# Fitting a nanobody to a BrnT toxin

A proline sits in a short loop between two helices of a bacterial BrnT family toxin, its ring offering a small nonpolar surface to an approaching protein. Around it lie an arginine, a patch of leucines and isoleucines, and several strands. This was the site for a nanobody (VHH) of 117 residues.

Target sequence: MDIELDTEKDAINRAKHGFPLALGLIVLENRVGDVADPREYVSEFGTEYRRLAFGMIGGRLFVCVYTMRGETYRLISVRKANKREQRTWLR

Starting nanobody: QVQLQESGGGLVQAGGSLRLSCAASGSTSPPKYMGWYRQAPGKQRELVAVIVGGRTFYADSVKGRFTISRDNAKNTVYLQMDSLRPEDTAVYYCNAAEDITNLPLYWGQGTQVTVSS

A model of the two together, with the target as the first chain:
Amino acid sequence: MDIELDTEKDAINRAKHGFPLALGLIVLENRVGDVADPREYVSEFGTEYRRLAFGMIGGRLFVCVYTMRGETYRLISVRKANKREQRTWLR
Amino acid sequence: QVQLQESGGGLVQAGGSLRLSCAASGSTSPPKYMGWYRQAPGKQRELVAVIVGGRTFYADSVKGRFTISRDNAKNTVYLQMDSLRPEDTAVYYCNAAEDITNLPLYWGQGTQVTVSS
Repeated sequence: MDIELDTEKDAINRAKHGFPLALGLIVLENRVGDVADPREYVSEFGTEYRRLAFGMIGGRLFVCVYTMRGETYRLISVRKANKREQRTWLR
Repeated sequence: QVQLQESGGGLVQAGGSLRLSCAASGSTSPPKYMGWYRQAPGKQRELVAVIVGGRTFYADSVKGRFTISRDNAKNTVYLQMDSLRPEDTAVYYCNAAEDITNLPLYWGQGTQVTVSS
């Protein structure tokens, strides 16, 4: 599994969610769910399609938002799953 | 509480090598996440390398030149820096998370690496 992340996104994730972005690697390796984000993300270079991976780490559900660049996973954010997501994926 | 102590910084000529060490203490088990960041004057602190879940990750600017490794018996992470360039000059910080599902991240005090041309 080839992973890509940039230092600016890591800093944003640590500031916003408190977690290093590299935690997303563990979420991806332990996925219990992976869904497309139905919304399109438009940048100055075109449309970006994102996915949400849901994975268990230490008994807790996390969400990793990512996009694919070829066969490489580009990590965008990582956070704890909210209560609705927990109800969806944990029973 | 986790305490982190960096060592191994110094002055080196371009093309040279250094090995940084970061010893973690104050924990009953090896931290699940350990990594290296760096901060050059006037710039924000940026990721260099991390080791988590038995996997390693490197910033593009150092891939192929730097190697992160760790010795769980000593609770120590290493950064082997080869083919050093002047733009690698920075304060290098170790960080760790004892439990990767909870905060906080712990930071060391930093060690200066200066690469002369």

Every structure and binding effect here was predicted by computer, and none was measured. Residues are numbered sequentially along each chain, without an antibody numbering scheme.

In the starting model, the binder's Tyr33 and Leu105 lay against that proline, the target's Pro20, while framework Tyr37 hydrogen-bonded to the target's Asp10 and Arg14. CDR2 covered the target's first strand and the helix carrying Ile26, and CDR3 reached across to its Ile57. A script chose the substitutions. Each mutant was built on the best design so far and compared with it, and only improvements were kept.

## CDR3 beside the target's strands

The first mutant, T101V, replaced a CDR3 threonine that touched the target's Ile57 and Phe62. Predicted binding was about the same. The valine lay against the target's Gly58 and Arg60, and its backbone hydrogen-bonded to Lys80. Valine has nearly the shape of threonine, with a methyl in place of the hydroxyl, and here it seemed to trade one set of contacts for another.

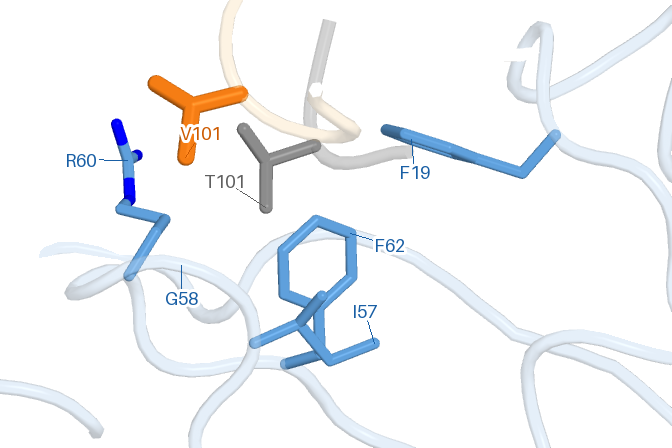
T101V near the target's Ile57, Gly58, Arg60 and Phe62, with the old side chain in gray, the new one in orange and target residues in blue. Here and below, any dashes link polar atoms that lie close in one sampled model; the text goes by what most predictions agree on, which may be fewer bonds.

Next, I100F was paired with T101N. The binder's Ile100 had rested on the target's Leu23 and Ile57, and Thr101 on Ile57 and Phe62. The pair made no real difference in silico. The phenylalanine additionally reached the target's Ile26, while the asparagine offered only a backbone hydrogen bond to Lys80. A gain at one position may have offset a loss at the other.

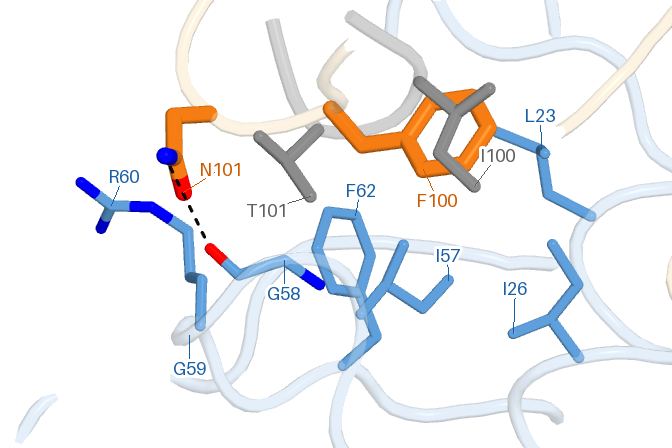
I100F and T101N with the target's Leu23, Ile26, Ile57, Arg60 and Phe62.

## CDR2 and CDR1 on the toxin's surface

R55L and F57V came together in CDR2. The binder's Arg55 had formed a salt bridge with the target's Glu29, hydrogen-bonded to the Met1 backbone and touched Leu25. Binder Phe57 had covered the target's Ile3 and Leu5. This mutant was predicted to bind worse, and it could not be placed reliably on the toxin. Losing the charge, the ring or both could have been responsible.

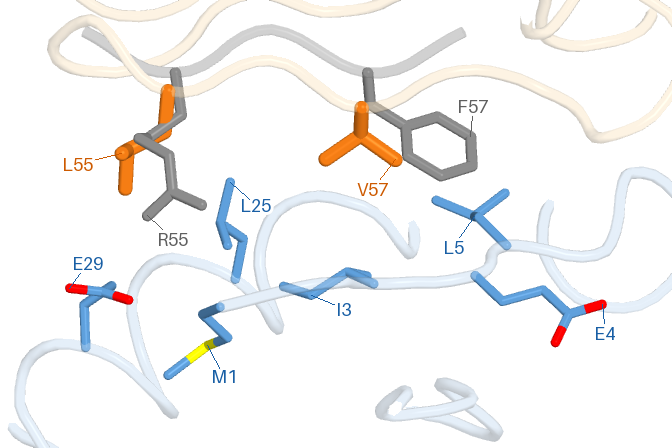
R55L and F57V near the target's Met1, Ile3, Leu5, Leu25 and Glu29.

In CDR1, Y33Q replaced the tyrosine resting on the target's Pro20. The mutant underperformed badly in silico and gave no trustworthy model of the complex. Aromatic rings stack well against proline, and a flexible, polar glutamine probably could not supply that flat surface.

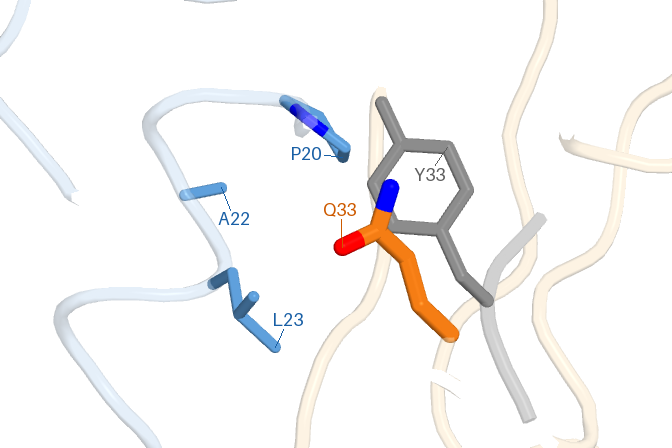
Y33Q beside the target's Pro20, Ala22 and Leu23.

F57Y added a hydroxyl to the binder ring that covered the target's Ile3 and Leu5. Predicted binding improved, making this the best design so far. The tyrosine kept both contacts. In the framework, Gln44 gained contact with the target's Thr7, while Leu47 left Leu5. The hydroxyl showed no hydrogen bond, so the gain had no clear explanation beyond a possible shift in the nanobody's seating.

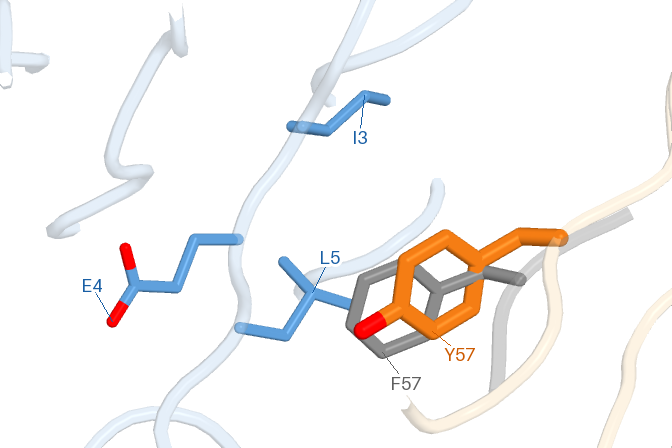
F57Y against the target's Ile3, Glu4 and Leu5.

## CDR3 from Arg14 to the strands

The binder's Leu105 now touched both Arg14 and Pro20 of the target, and L105D swapped it for an aspartate. The result was predicted to bind far worse. The aspartate formed a salt bridge with Arg14 but left Pro20, and several contacts elsewhere disappeared. The charge pair apparently did not repay the lost nonpolar packing and the cost of stripping water from a carboxylate.

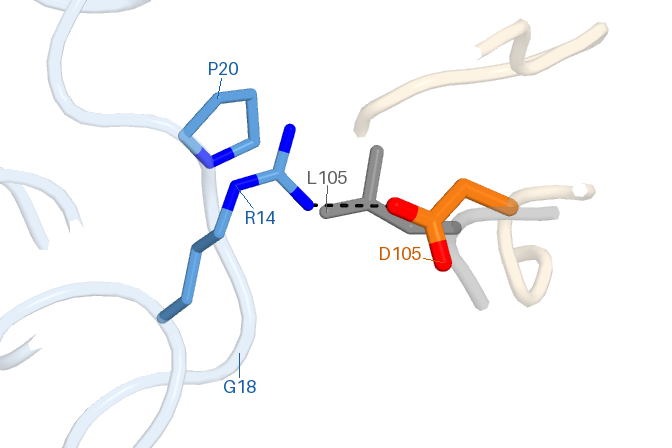
L105D near the target's Arg14, Gly18 and Pro20.

L105V put a smaller hydrophobic residue in place of the same leucine between the target's Arg14 and Pro20. It underperformed in silico. The valine still touched Pro20 but no longer reached Arg14, suggesting that length mattered here as well as nonpolar character.

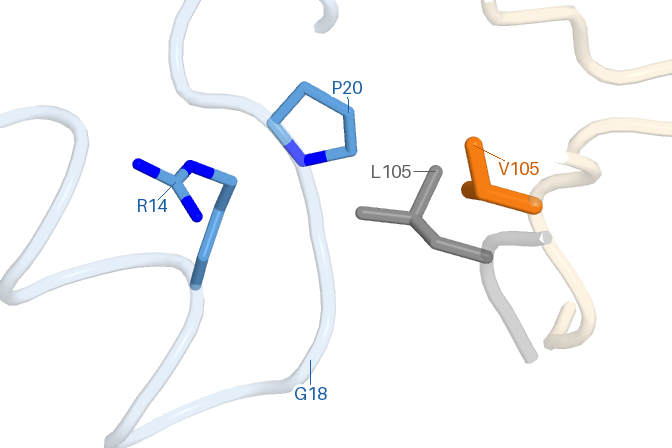
L105V near the target's Arg14, Gly18 and Pro20.

T101V returned, now in the design carrying Tyr57. The threonine had been touching the target's Ile57 and Phe62, with a backbone hydrogen bond to Lys80. This time the mutant outperformed its parent in silico and was carried forward. The valine kept Ile57 and the hydrogen bond, and exchanged Phe62 for Arg60. A methyl may suit this partly nonpolar surface better than a hydroxyl, although the earlier tie suggests that the benefit depended on the rest of the design.

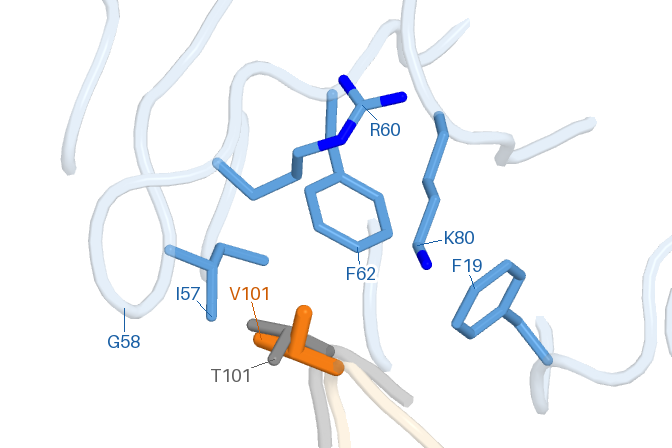
T101V with the target's Ile57, Arg60, Phe62 and Lys80.

## Around the proline loop

L103F enlarged a CDR3 leucine that lay along the target's Gly18 and Phe19. The prediction hardly moved, so the leucine stayed. The phenylalanine touched Phe19 and Pro20 instead, apparently an equivalent way to cover the loop.

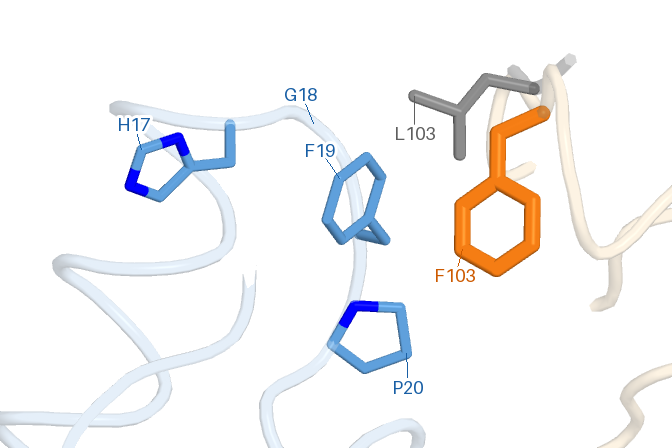
L103F along the target's Gly18, Phe19 and Pro20.

With L105E, a glutamate took over from the leucine touching the target's Arg14 and Pro20. Predicted binding fell sharply. The glutamate both formed a salt bridge with Arg14 and touched Pro20, but binder Tyr37 stopped packing against the target's Asp10, and binder Asp60 came close to the like-charged Glu4. Since even an acid long enough to reach the proline fared poorly, the charge itself was a likely problem.

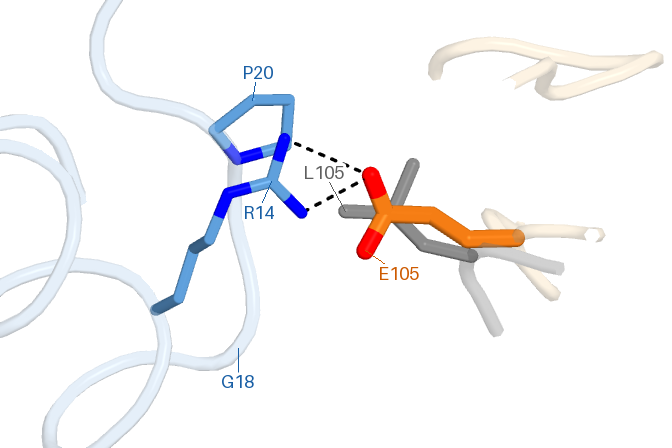
L105E near the target's Arg14, Gly18 and Pro20.

L103R placed a positive charge where leucine had met the target's Gly18 and Phe19. This mutant was predicted to bind worse. The arginine made no lasting contact with the toxin, and binder Leu105 lost touch with the target's Arg14. This uncharged stretch of loop probably offered arginine little reason to leave the solvent.

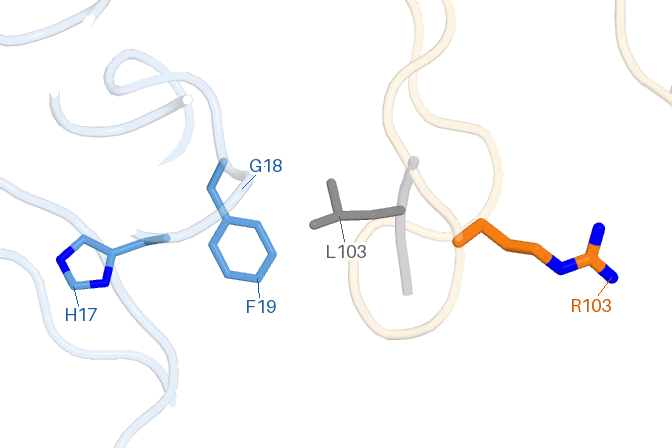
L103R beside the target's His17, Gly18 and Phe19.

Y33F removed just the hydroxyl from the binder tyrosine on the target's Pro20. It underperformed in silico, even though the phenylalanine still lay against the proline. The contacts did not explain the loss. Together with the glutamine mutant, it suggested that both ring and hydroxyl were useful.

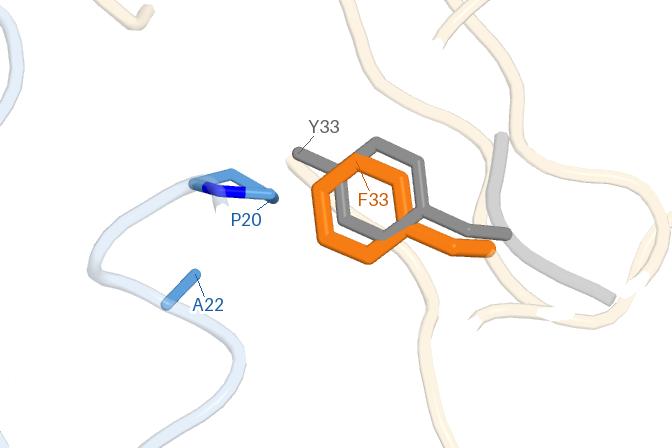
Y33F beside the target's Pro20 and Ala22.

Y57H and L105Y were then combined. In the parent model, binder Tyr57 touched the target's Ile3 and Leu25, and Leu105 touched Arg14 and Pro20. The mutant was predicted to bind about as well as its parent and was not kept. The histidine met the target's Ile3 and Leu5, while the new tyrosine covered Phe19 and Pro20. Both rings may have been tolerated, or their effects may have cancelled.

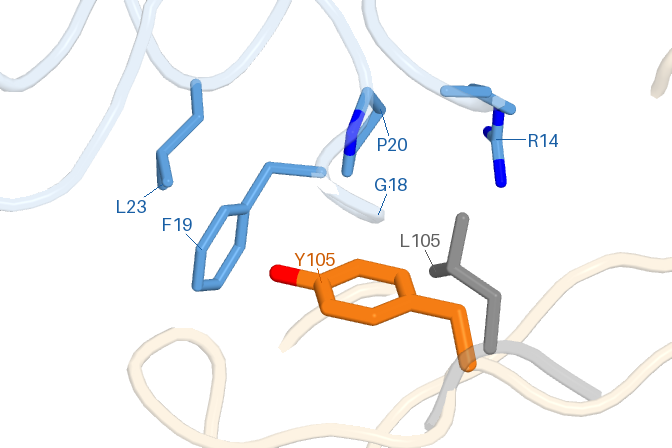
L105Y with the target's Arg14, Phe19, Pro20 and Leu23.

L105H tried a smaller, polar ring in place of the leucine on the target's Arg14 and Pro20. It underperformed by a wide margin in silico. The histidine touched only Pro20. New hydrogen bonds appeared elsewhere, but the one from binder Val101 to the target's Lys80 vanished, as did some framework packing. Like the acids, histidine was probably too polar for this spot.

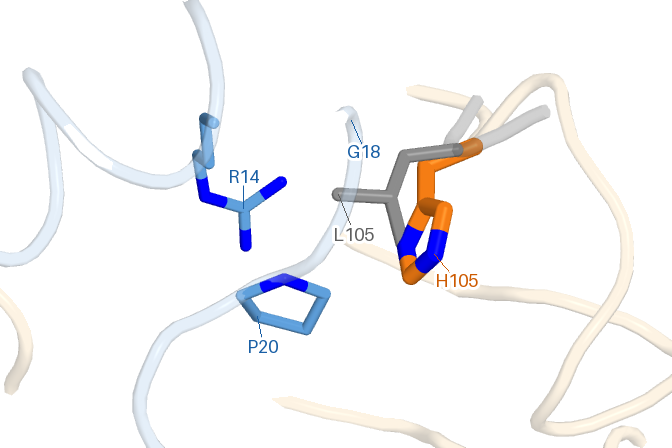
L105H near the target's Arg14, Gly18 and Pro20.

## The Leu23 and Ile26 helix

I100L moved a branch point in the binder's isoleucine, which by now touched only the target's Leu23. The mutant was predicted to bind better and became the best design so far. The leucine contacted both Leu23 and Ile57 of the target. Branching farther from the backbone may have let it span the two more comfortably.

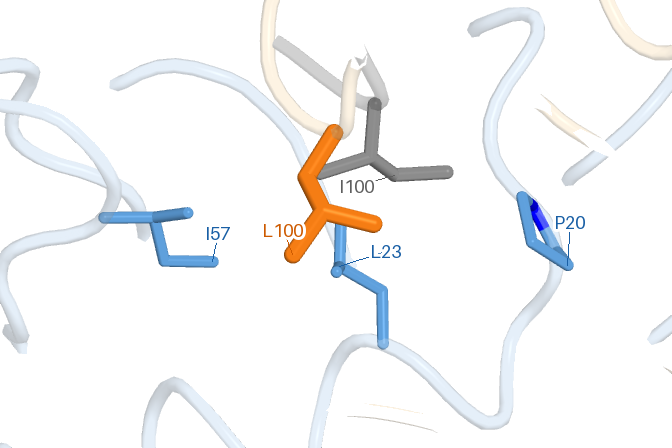
I100L with the target's Pro20, Leu23 and Ile57.

P31M in CDR1 was combined with G53L in CDR2. The binder's Pro31 had no consistent contact with the toxin, and Gly53 only grazed the target's Ile26. The pair outperformed its parent in silico, and both substitutions were kept. Met31 also made no regular contact, whereas Leu53 settled against Ile26, joined there by binder Arg55. Covering that hydrophobic side chain was a plausible source of the gain, but neither substitution was tested alone, and Met31 could have acted through the shape of CDR1.

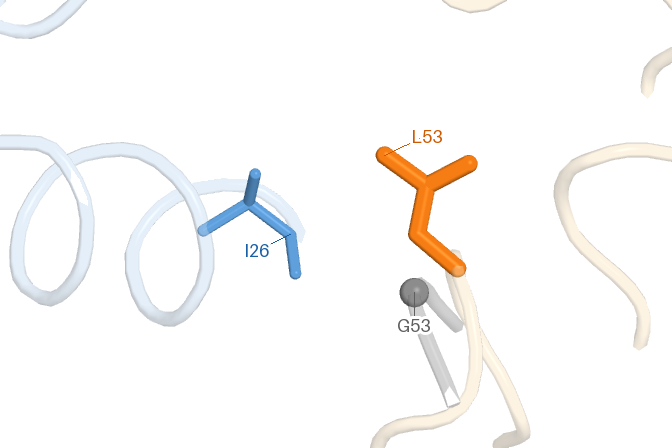
G53L beside the target's Ile26.

## CDR3 over Phe19 and Pro20

L103F was tried in this newer design, where the leucine still lay on the target's Gly18 and Phe19. Predicted binding was again essentially unchanged. The ring touched the target's Phe19, Pro20 and Leu23, but the wider reach brought no evident advantage, perhaps because other binder residues already covered the last two.

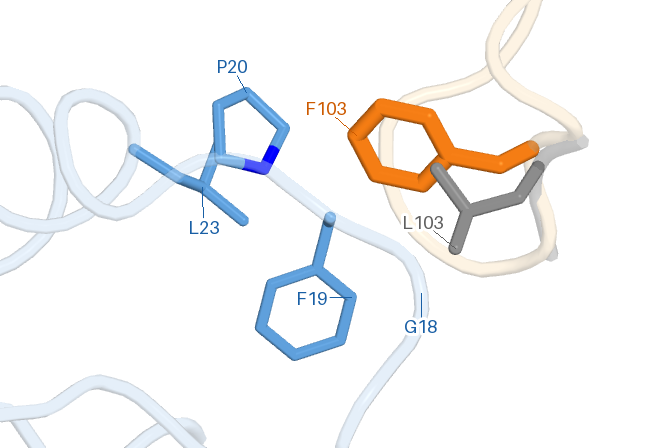
L103F with the target's Gly18, Phe19, Pro20 and Leu23.

L105D was also repeated, replacing a leucine that now touched only the target's Pro20. Once more, the mutant was predicted to bind much worse. The aspartate left the proline for a salt bridge with the target's Arg14, and binder Tyr33 and Asn95 hydrogen-bonded to that arginine too. Framework packing against the target's Thr7 and Asp10 was lost. These polar bonds again seemed a poor exchange for nonpolar cover.

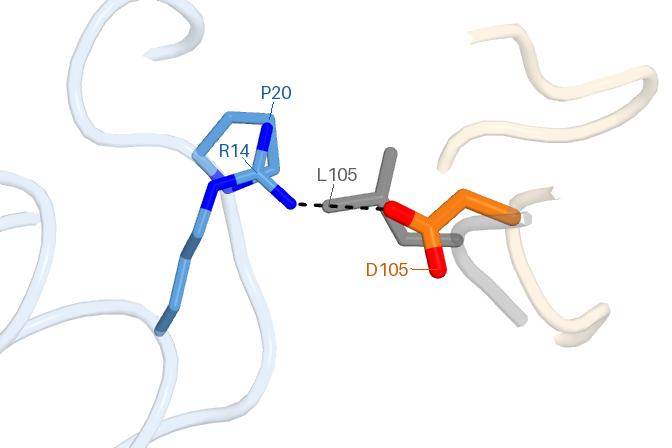
L105D between the target's Arg14 and Pro20.

## The whole interface

The best design overall carried P31M, G53L, F57Y, I100L and T101V. It was predicted to bind far better than the starting nanobody, and its interface was modelled with confidence.

Final nanobody: QVQLQESGGGLVQAGGSLRLSCAASGSTSPMKYMGWYRQAPGKQRELVAVIVLGRTYYADSVKGRFTISRDNAKNTVYLQMDSLRPEDTAVYYCNAAEDLVNLPLYWGQGTQVTVSS

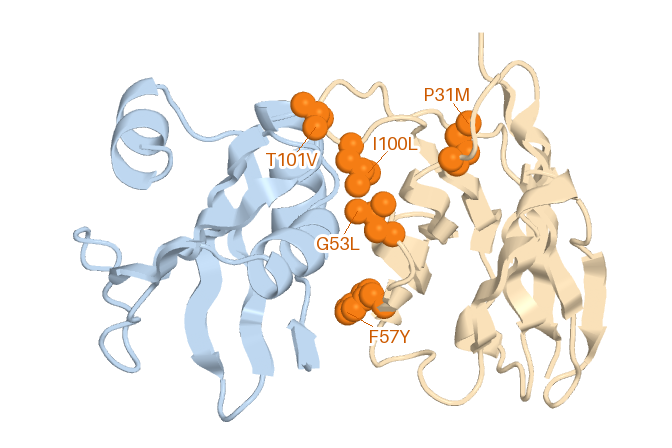
The final complex, with the target in pale blue, the binder in pale orange and the side chains that differ from the start as orange spheres.

The predictions favored well-fitted, largely nonpolar cover for the target's proline loop. That meant tyrosine at binder position 33 and leucine at 105, both on Pro20, with leucine or phenylalanine at 103 along Phe19. Nearby, they favored leucine at 100 across the target's Leu23 and Ile57, and valine at 101 beside Gly58 and Arg60, its backbone bonded to Lys80.

In CDR2, the favored arrangement placed Tyr57 over the target's Ile3 and Leu5, and Val52 and Leu53 over Ile26, although Leu53 was only tested together with Met31. Binder Arg55 kept its salt bridge to the target's Glu29. Framework Tyr37 and Trp107 lay against the target's Arg14, though neither was varied.

The predictions argued against replacing binder Tyr33 with glutamine or phenylalanine, putting arginine at 103, or giving up Arg55 and the ring at 57 together. At 105, valine was disfavored, and histidine and the acids much more so. The target's Arg14 looked like a natural partner for a negative charge there, yet every mutant that formed that salt bridge was predicted to bind far worse.